# Antibody variants against ribosomal protein bL17

This site on bL17, a large ribosomal subunit protein from Polynucleobacter asymbioticus, posed a problem of mixed chemistry. Its strands carried hydrophobic side chains among basic ones, and beside them ran an acidic loop. An antibody Fv had to cover the nonpolar surface without burying charges that had no partner.

Target sequence: MRHGNGLRKLNRTSSHRLAMLRNMSNSLLEHEVIKTTLPKAKELRMVVEPLITLGKKDNLANRRLAFNRTRDRDIVTKLFTELGPRYATRPGGYLRILKFGFRHGDNAPMALVELVDRPEVEETAVVAE

Starting Fv: VH: QVQLQESGPGLVKPSETLSLTCTVSGFSLSRFSLHWVRQAPGKGLEWLGVITNGRVDIYNTPFTSRLTISVDTSKNQFSLKLSSVTAADTAVYYCARSSKDALKHWGQGTLVTVSS VL: EIVLTQSPDFQSVTPKEKVTITCRASQSLSIYLHWYQQKPDQSPKLLIKHISTLESGIPSRFSGSGSGTDFTLTINSLEAEDAATYYCQQSQELPYTFGQGTKLEIK

Backbone model:
Amino acid sequence: MRHGNGLRKLNRTSSHRLAMLRNMSNSLLEHEVIKTTLPKAKELRMVVEPLITLGKKDNLANRRLAFNRTRDRDIVTKLFTELGPRYATRPGGYLRILKFGFRHGDNAPMALVELVDRPEVEETAVVAE
Amino acid sequence: QVQLQESGPGLVKPSETLSLTCTVSGFSLSRFSLHWVRQAPGKGLEWLGVITNGRVDIYNTPFTSRLTISVDTSKNQFSLKLSSVTAADTAVYYCARSSKDALKHWGQGTLVTVSS
Amino acid sequence: EIVLTQSPDFQSVTPKEKVTITCRASQSLSIYLHWYQQKPDQSPKLLIKHISTLESGIPSRFSGSGSGTDFTLTINSLEAEDAATYYCQQSQELPYTFGQGTKLEIK
């Protein structure tokens, strides 16, 4: 199976797909849950989990990298101030993909993608003022 | 400490809407998955649906046309509405929260009887 | 939808004996199989998550095993308070589904 730019006329299609994937990534990071097709859910995992891992170590280089991938300052802020710390002791697997049937019309396999509800030890939501 | 408690009327007439509320404490409704499960008298457990992070609701197939799950974060409550009920909807109704996909935290349950 | 079939439906057992309850899934599961105990007039209680992980506060006489489509809950030395109905549940796909239950009684 050929991969990459061997199909040269698809550069616009690849750009549209990357933009869609970034928008979906930002939506998932913001809302922590999304409904999508199963294939898109699997692609989304490959993008989002590295971003959450990146958020575990807060430094300028990592913030720049996260911004280059998300292009959204609020998402970068959430990655480093909330999501990274939330999953600090988890080595990976921050997303869960649950199949839930098929879309009417085209019968596309559907999935729920969510960030894991919480770690084994629940952190308090109270923040010192 | 995580707590969930169901409340609502114990008797509902056929064809009307069953409405239940789960009052929660010890966690944020906007950050967890909240489920409704029921158990008809003498029968097993039946999963009804979930609302995740107060945003995404998914229902078991037989209930997709009749069931609504919603959240009111200002009251620390999430609710179930089941329309057009029949005697087959008589059950103990539980609310529950996921612990890494398993249902670790449960309310005490509330019996709802559908009868004329 | 994933169907879970438990065996047996009912078992009358003598204290101190070993009890085995099985759960068969209609399709292969990875780790998303859990066990619950329900005593009369009580809410279900999570015993074991992810096939074999014992929940905090659950006695060590309870254990879980299995893979693929076949899963087992074992009570190594039955105590009187273990009289209850036991359910397996899968969380691999939505809708979540439960087995039909296994009722244990003390002889």

All structures and binding effects here were computed, and none was tested by experiment. Numbering is sequential along each chain and follows no antibody scheme. Binder residues are marked heavy or light, and all others are the target's.

## The heavy-chain loops

The first mutant, heavy D101Y, replaced a CDR-H3 aspartate that lay against target Arg96 in a salt bridge. Predicted target engagement was comparable to that of the start, which remained the running best. In a shifted pose, the tyrosine rested on Arg96 and Val116 and hydrogen-bonded to the backbone of Leu115 and Asp117, plausibly making up for the lost charge pair.

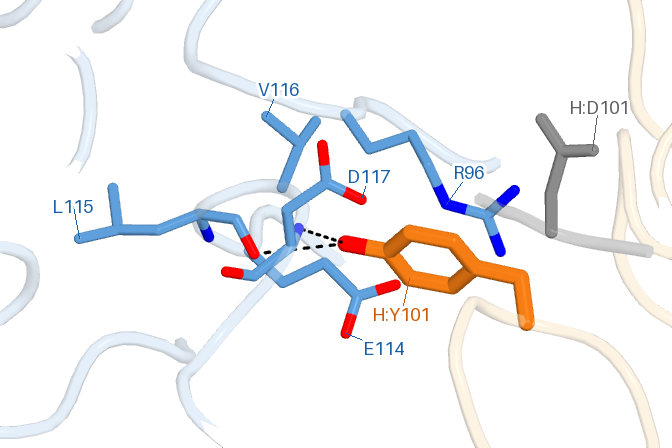
Heavy D101Y near target Arg96, Val116 and Asp117, with the old side chain gray, the new one orange and target residues blue. Each close-up shows one of several predicted models, with close polar atoms joined by dashes; the discussion ignores those that don't recur across predictions.

In heavy F27Q/R31K/S98A/K100E, the original arginine had paired with Glu82, the lysine had sat near like-charged Arg90, the serine had grazed Asp117, and the phenylalanine had lacked a steady partner. Against the running best, the mutant was predicted to bind about equally and was set aside. The pose moved, bringing heavy Gln27 and Lys31 onto target Val121. Heavy Glu100 hydrogen-bonded to the backbone of Asp117 and Arg118, but its nearness to the Asp117 charge may have offset that.

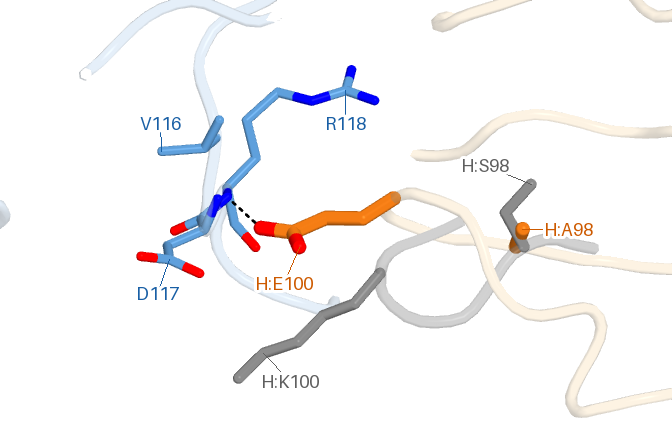
Heavy S98A/K100E near target Val116, Asp117 and Arg118, with the old binder laid onto the new pose.

Heavy R55T shortened a CDR-H2 arginine that had leaned on target His31 and hydrogen-bonded to it. The expectation from modelling was weaker binding, and the edit was dropped. Threonine only brushed Val33. Lost packing on His31 was the likelier cause, since both earlier mutants had shed the hydrogen bond without a net penalty.

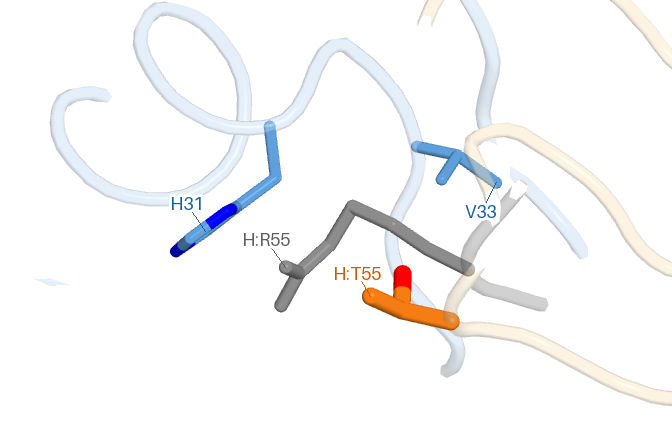
Heavy R55T beside target His31 and Val33.

Heavy S28P/F32H/D101Y came together with light E93D. Beforehand, heavy Ser28 had no stable contact, heavy Phe32 lay on Asp117 and Arg118, heavy Asp101 paired with Arg96, and light Glu93 touched Lys99. The prediction read as a probable gain in affinity, and this mutant became the running best.

The proline met Val121, the histidine skimmed Glu120 and Val121, and the tyrosine again reached Arg96, Val116 and the Asp117 backbone. Light Asp93 added a hydrogen bond to the Lys99 backbone. Salt bridges also formed from heavy Asp57 to Lys35 and from heavy Arg97 to Glu120. A closer fit along the acidic loop may have helped, but no single edit could be credited.

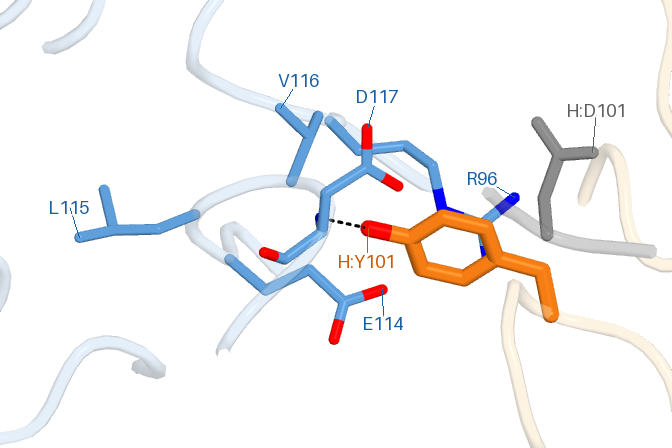
Heavy D101Y in the combined mutant, near target Arg96, Val116 and Asp117.

## CDR-L3, CDR-H3 and the hydrophobic strands

Light L94F/Y96F changed a leucine that covered Leu98, Phe100 and Leu112, and a tyrosine that hydrogen-bonded to Arg96. The computed consequence was improved binding, and both edits were carried forward. Light Phe94 kept the leucine's contacts, including a backbone hydrogen bond with Lys99, and also pressed against that lysine. Light Phe96 settled on Leu98, while heavy Tyr101 moved to Leu98 and Glu114. Removing the hydroxyl probably let the ring fit this nonpolar patch better.

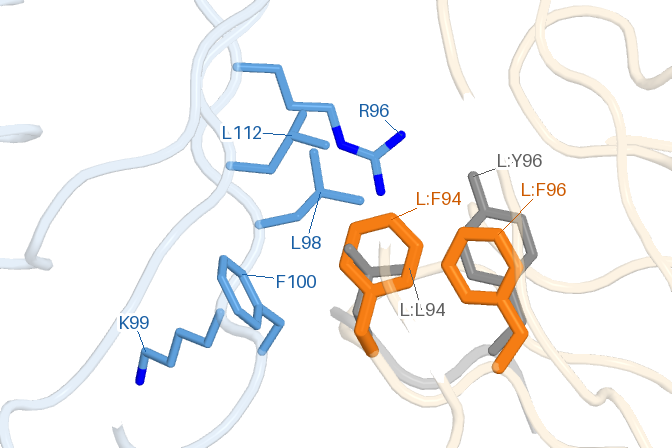
Light L94F/Y96F among target Arg96, Leu98, Lys99, Phe100 and Leu112.

Light F94L then reverted only the ring that spanned Leu98, Lys99, Phe100 and Leu112. Its modelled effect on engagement was negligible, so the running best kept phenylalanine. Leucine held the same hydrophobic partners and the backbone bond, suggesting that the preceding gain came mainly from light Y96F.

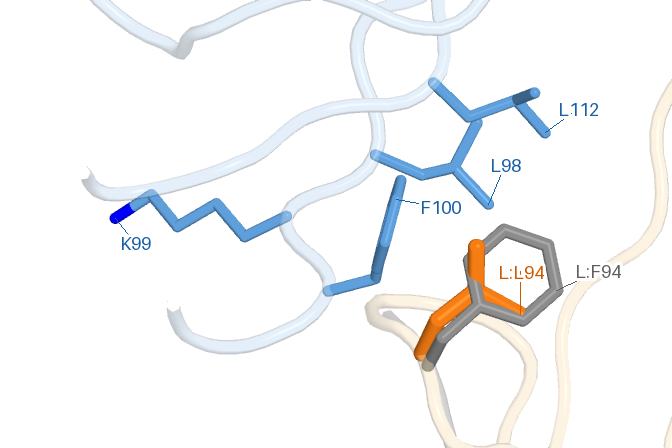
Light F94L against target Leu98, Lys99, Phe100 and Leu112.

Heavy K100S replaced a lysine that by now formed a salt bridge with Asp117. It was predicted to leave the Fv a slightly better binder, and it joined the running best. Serine hydrogen-bonded to Asp117, and heavy Ser33 gained a hydrogen bond to Arg118. A short polar group may have held the aspartate at less cost than a long, flexible lysine.

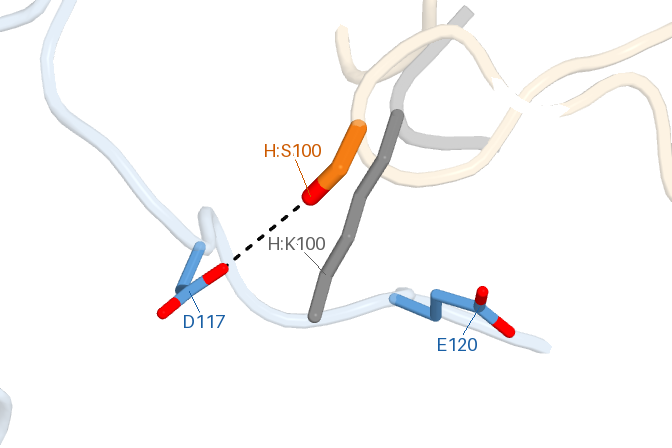
Heavy K100S near target Asp117 and Glu120.

## Strand contacts and their polar rim

Heavy P28Y/D57W put aromatic residues in place of the proline on Val121 and the aspartate paired with Lys35. The best estimate was unchanged binding, and neither edit was kept. The tyrosine lay against Glu123, while the tryptophan gave up the salt bridge but still bonded to Lys35 through its own backbone. Contacts seemed to have been traded roughly evenly.

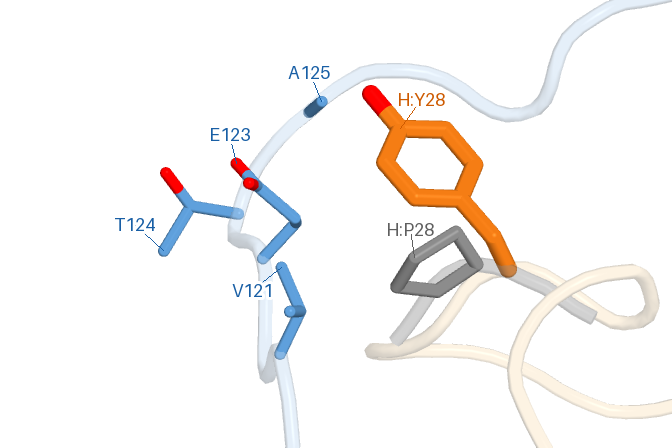
Heavy P28Y near target Val121 and Glu123.

Heavy T52V/S100K/Y101D with light F94L altered the threonine on Val33, the serine bonded to Asp117, the tyrosine on Leu98 and Glu114, and the ring over the hydrophobic strands. The modelling pointed to a slight loss in affinity, so the running best stood. Valine and leucine largely preserved the old packing, while lysine paired with Asp117 and aspartate with Arg96. Those salt bridges apparently fell short of replacing the serine and tyrosine contacts, though the cause was not isolated.

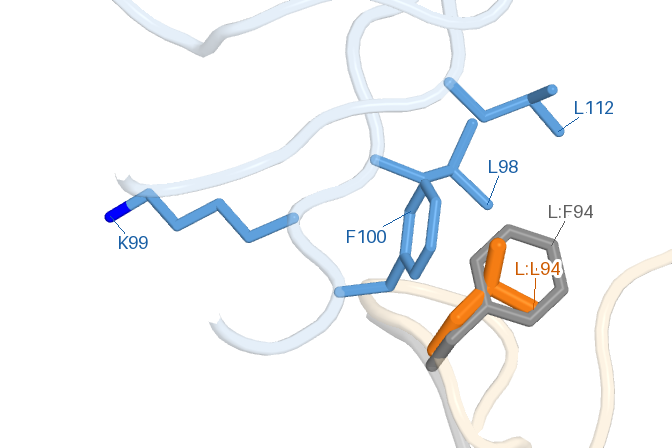
Light F94L in the combined mutant, beside target Leu98, Phe100 and Leu112.

Heavy P28W/T52M/D57Y with light F96I changed residues touching Val121, Val33, Lys35 and Leu98, respectively. For this set, predicted binding worsened, and it was discarded. Tryptophan stayed on Val121 and methionine reached both Val33 and Leu112, but the Lys35 salt bridge disappeared and light Ile96 found no lasting contact. Lost packing on Leu98 was a plausible cause, as that salt bridge had been dispensable in an earlier mutant.

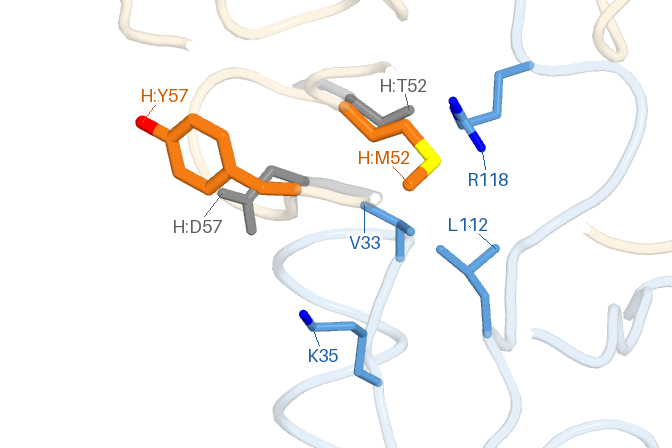
Heavy T52M/D57Y near target Val33, Lys35 and Leu112.

Light S91E/F94D introduced acids at a serine whose backbone bonded to Arg96 and at the ring covering Leu98, Phe100 and Leu112. Predicted engagement fell far below the running best, and the mutant was dropped. It could not be placed reliably on the target, so its contacts were unknown. Burying a carboxylate on a hydrophobic patch would be costly, although either edit could have contributed.

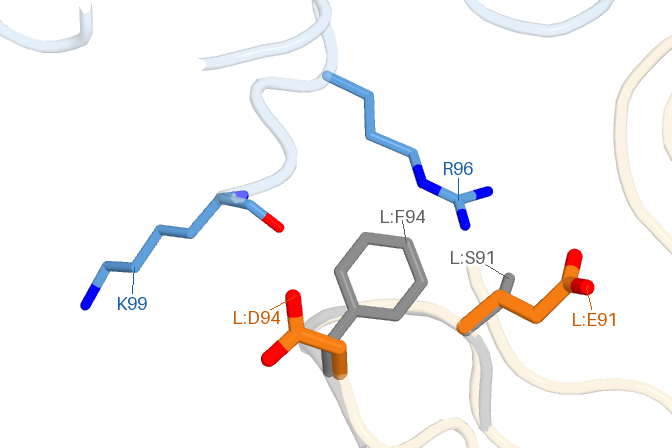
Light S91E/F94D with target Arg96 and Lys99, the old binder laid onto the new pose.

Light F94L, at the same strand-covering ring, was tried alone again, now in the presence of heavy Ser100. Against the running best, it was predicted to leave binding unchanged and was not adopted. Leucine again covered Leu98, Phe100 and Leu112 and kept the Lys99 backbone bond, implying that aromaticity was optional here.

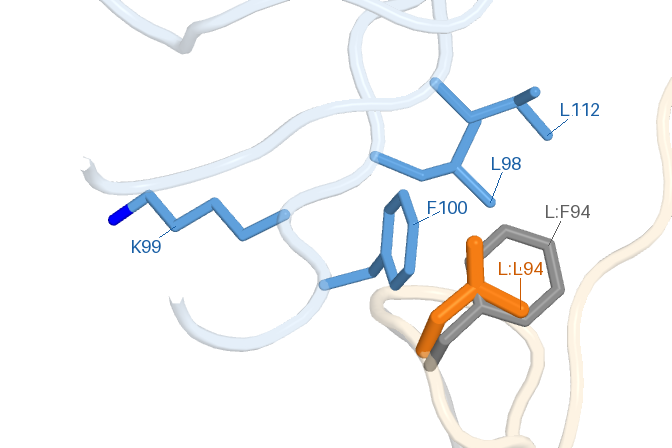
Light F94L beside target Leu98, Lys99, Phe100 and Leu112.

Heavy N53Y/V56L/R97H was combined with light Y32D. The asparagine had contacted Val33 and the His31 backbone, and the valine had covered Val33, Lys35 and Leu112. The arginine had bridged Glu120 and Glu122, and the light-chain tyrosine had rested on Arg96. Binding was expected to weaken greatly, and the edits were rejected.

In a shifted pose, heavy Tyr53 added contact with Arg118, heavy Leu56 exchanged Val33 for Phe100, and light Asp32 paired with Arg96. Heavy His97 touched and hydrogen-bonded to Glu120 alone. Losing the arginine's charge beside the acidic loop may have mattered, but the other edits could have shared the blame.

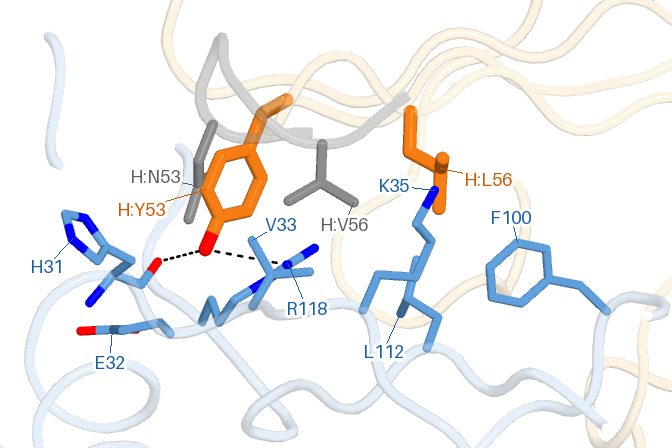
Heavy N53Y/V56L among target His31, Val33, Lys35, Phe100 and Arg118.

Heavy P28S/T52V with light Y32W/F94L changed the residues resting on Val121, Val33, Arg96 and the hydrophobic strands, respectively. The computed reading was probably no real difference in affinity, and the running best stayed. Serine only grazed Val126 and Val127, but the other replacements kept their main partners, which likely explained the tolerance.

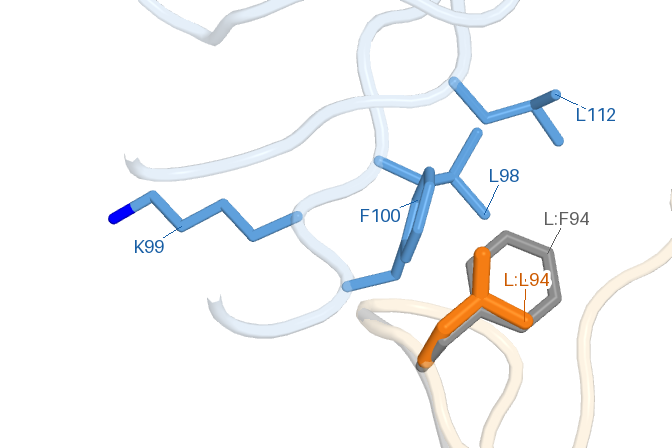
Light F94L within this set of edits, near target Leu98, Phe100 and Leu112.

Heavy D57Y replaced the aspartate that held Lys35 through both its charge and its backbone. With this edit, modelled binding held steady, and it was not carried forward. Tyrosine made no persistent contact, and the contacts did not clearly explain why that cost so little.

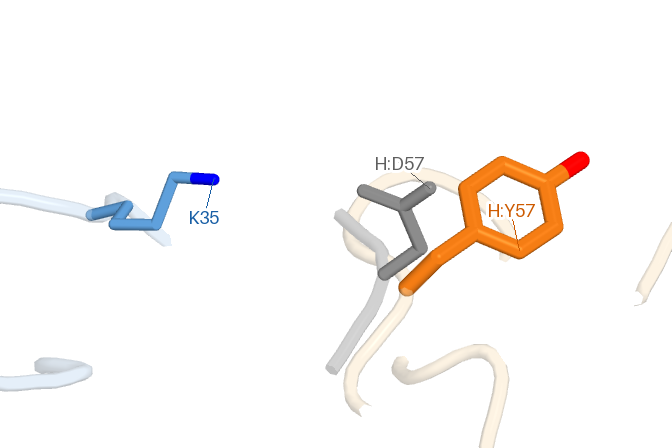
Heavy D57Y beside target Lys35.

## The whole interface

The overall best carried heavy S28P/F32H/K100S/D101Y and light E93D/L94F/Y96F. It was predicted to bind far better than the start, with a confidently modelled interface.

Best Fv: VH: QVQLQESGPGLVKPSETLSLTCTVSGFPLSRHSLHWVRQAPGKGLEWLGVITNGRVDIYNTPFTSRLTISVDTSKNQFSLKLSSVTAADTAVYYCARSSSYALKHWGQGTLVTVSS VL: EIVLTQSPDFQSVTPKEKVTITCRASQSLSIYLHWYQQKPDQSPKLLIKHISTLESGIPSRFSGSGSGTDFTLTINSLEAEDAATYYCQQSQDFPFTFGQGTKLEIK

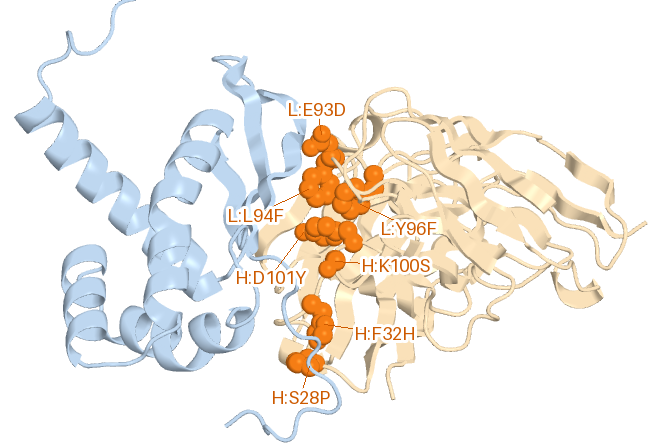
The final complex, with the target pale blue, the binder pale orange and side chains that differ from the start as orange spheres.

The predictions favored nonpolar cover over target Leu98, Phe100 and Leu112: phenylalanine at light 96 and either phenylalanine or leucine at light 94, supported by heavy Val56, Ile58 and Tyr101. Along the acidic loop, they favored a small polar residue at heavy 100 facing Asp117, and the best design retained heavy Arg97 against Glu120 and Glu122. At heavy 55, arginine's reach to target His31 was preferred over threonine. Heavy 28 and 57 tolerated varied side chains.

The changes to avoid were shortening heavy Arg55 and placing acids at light 91 and 94 together. Less certainly, because the evidence came from combined edits, the predictions also argued against removing the ring at light 96 or the positive charge at heavy 97.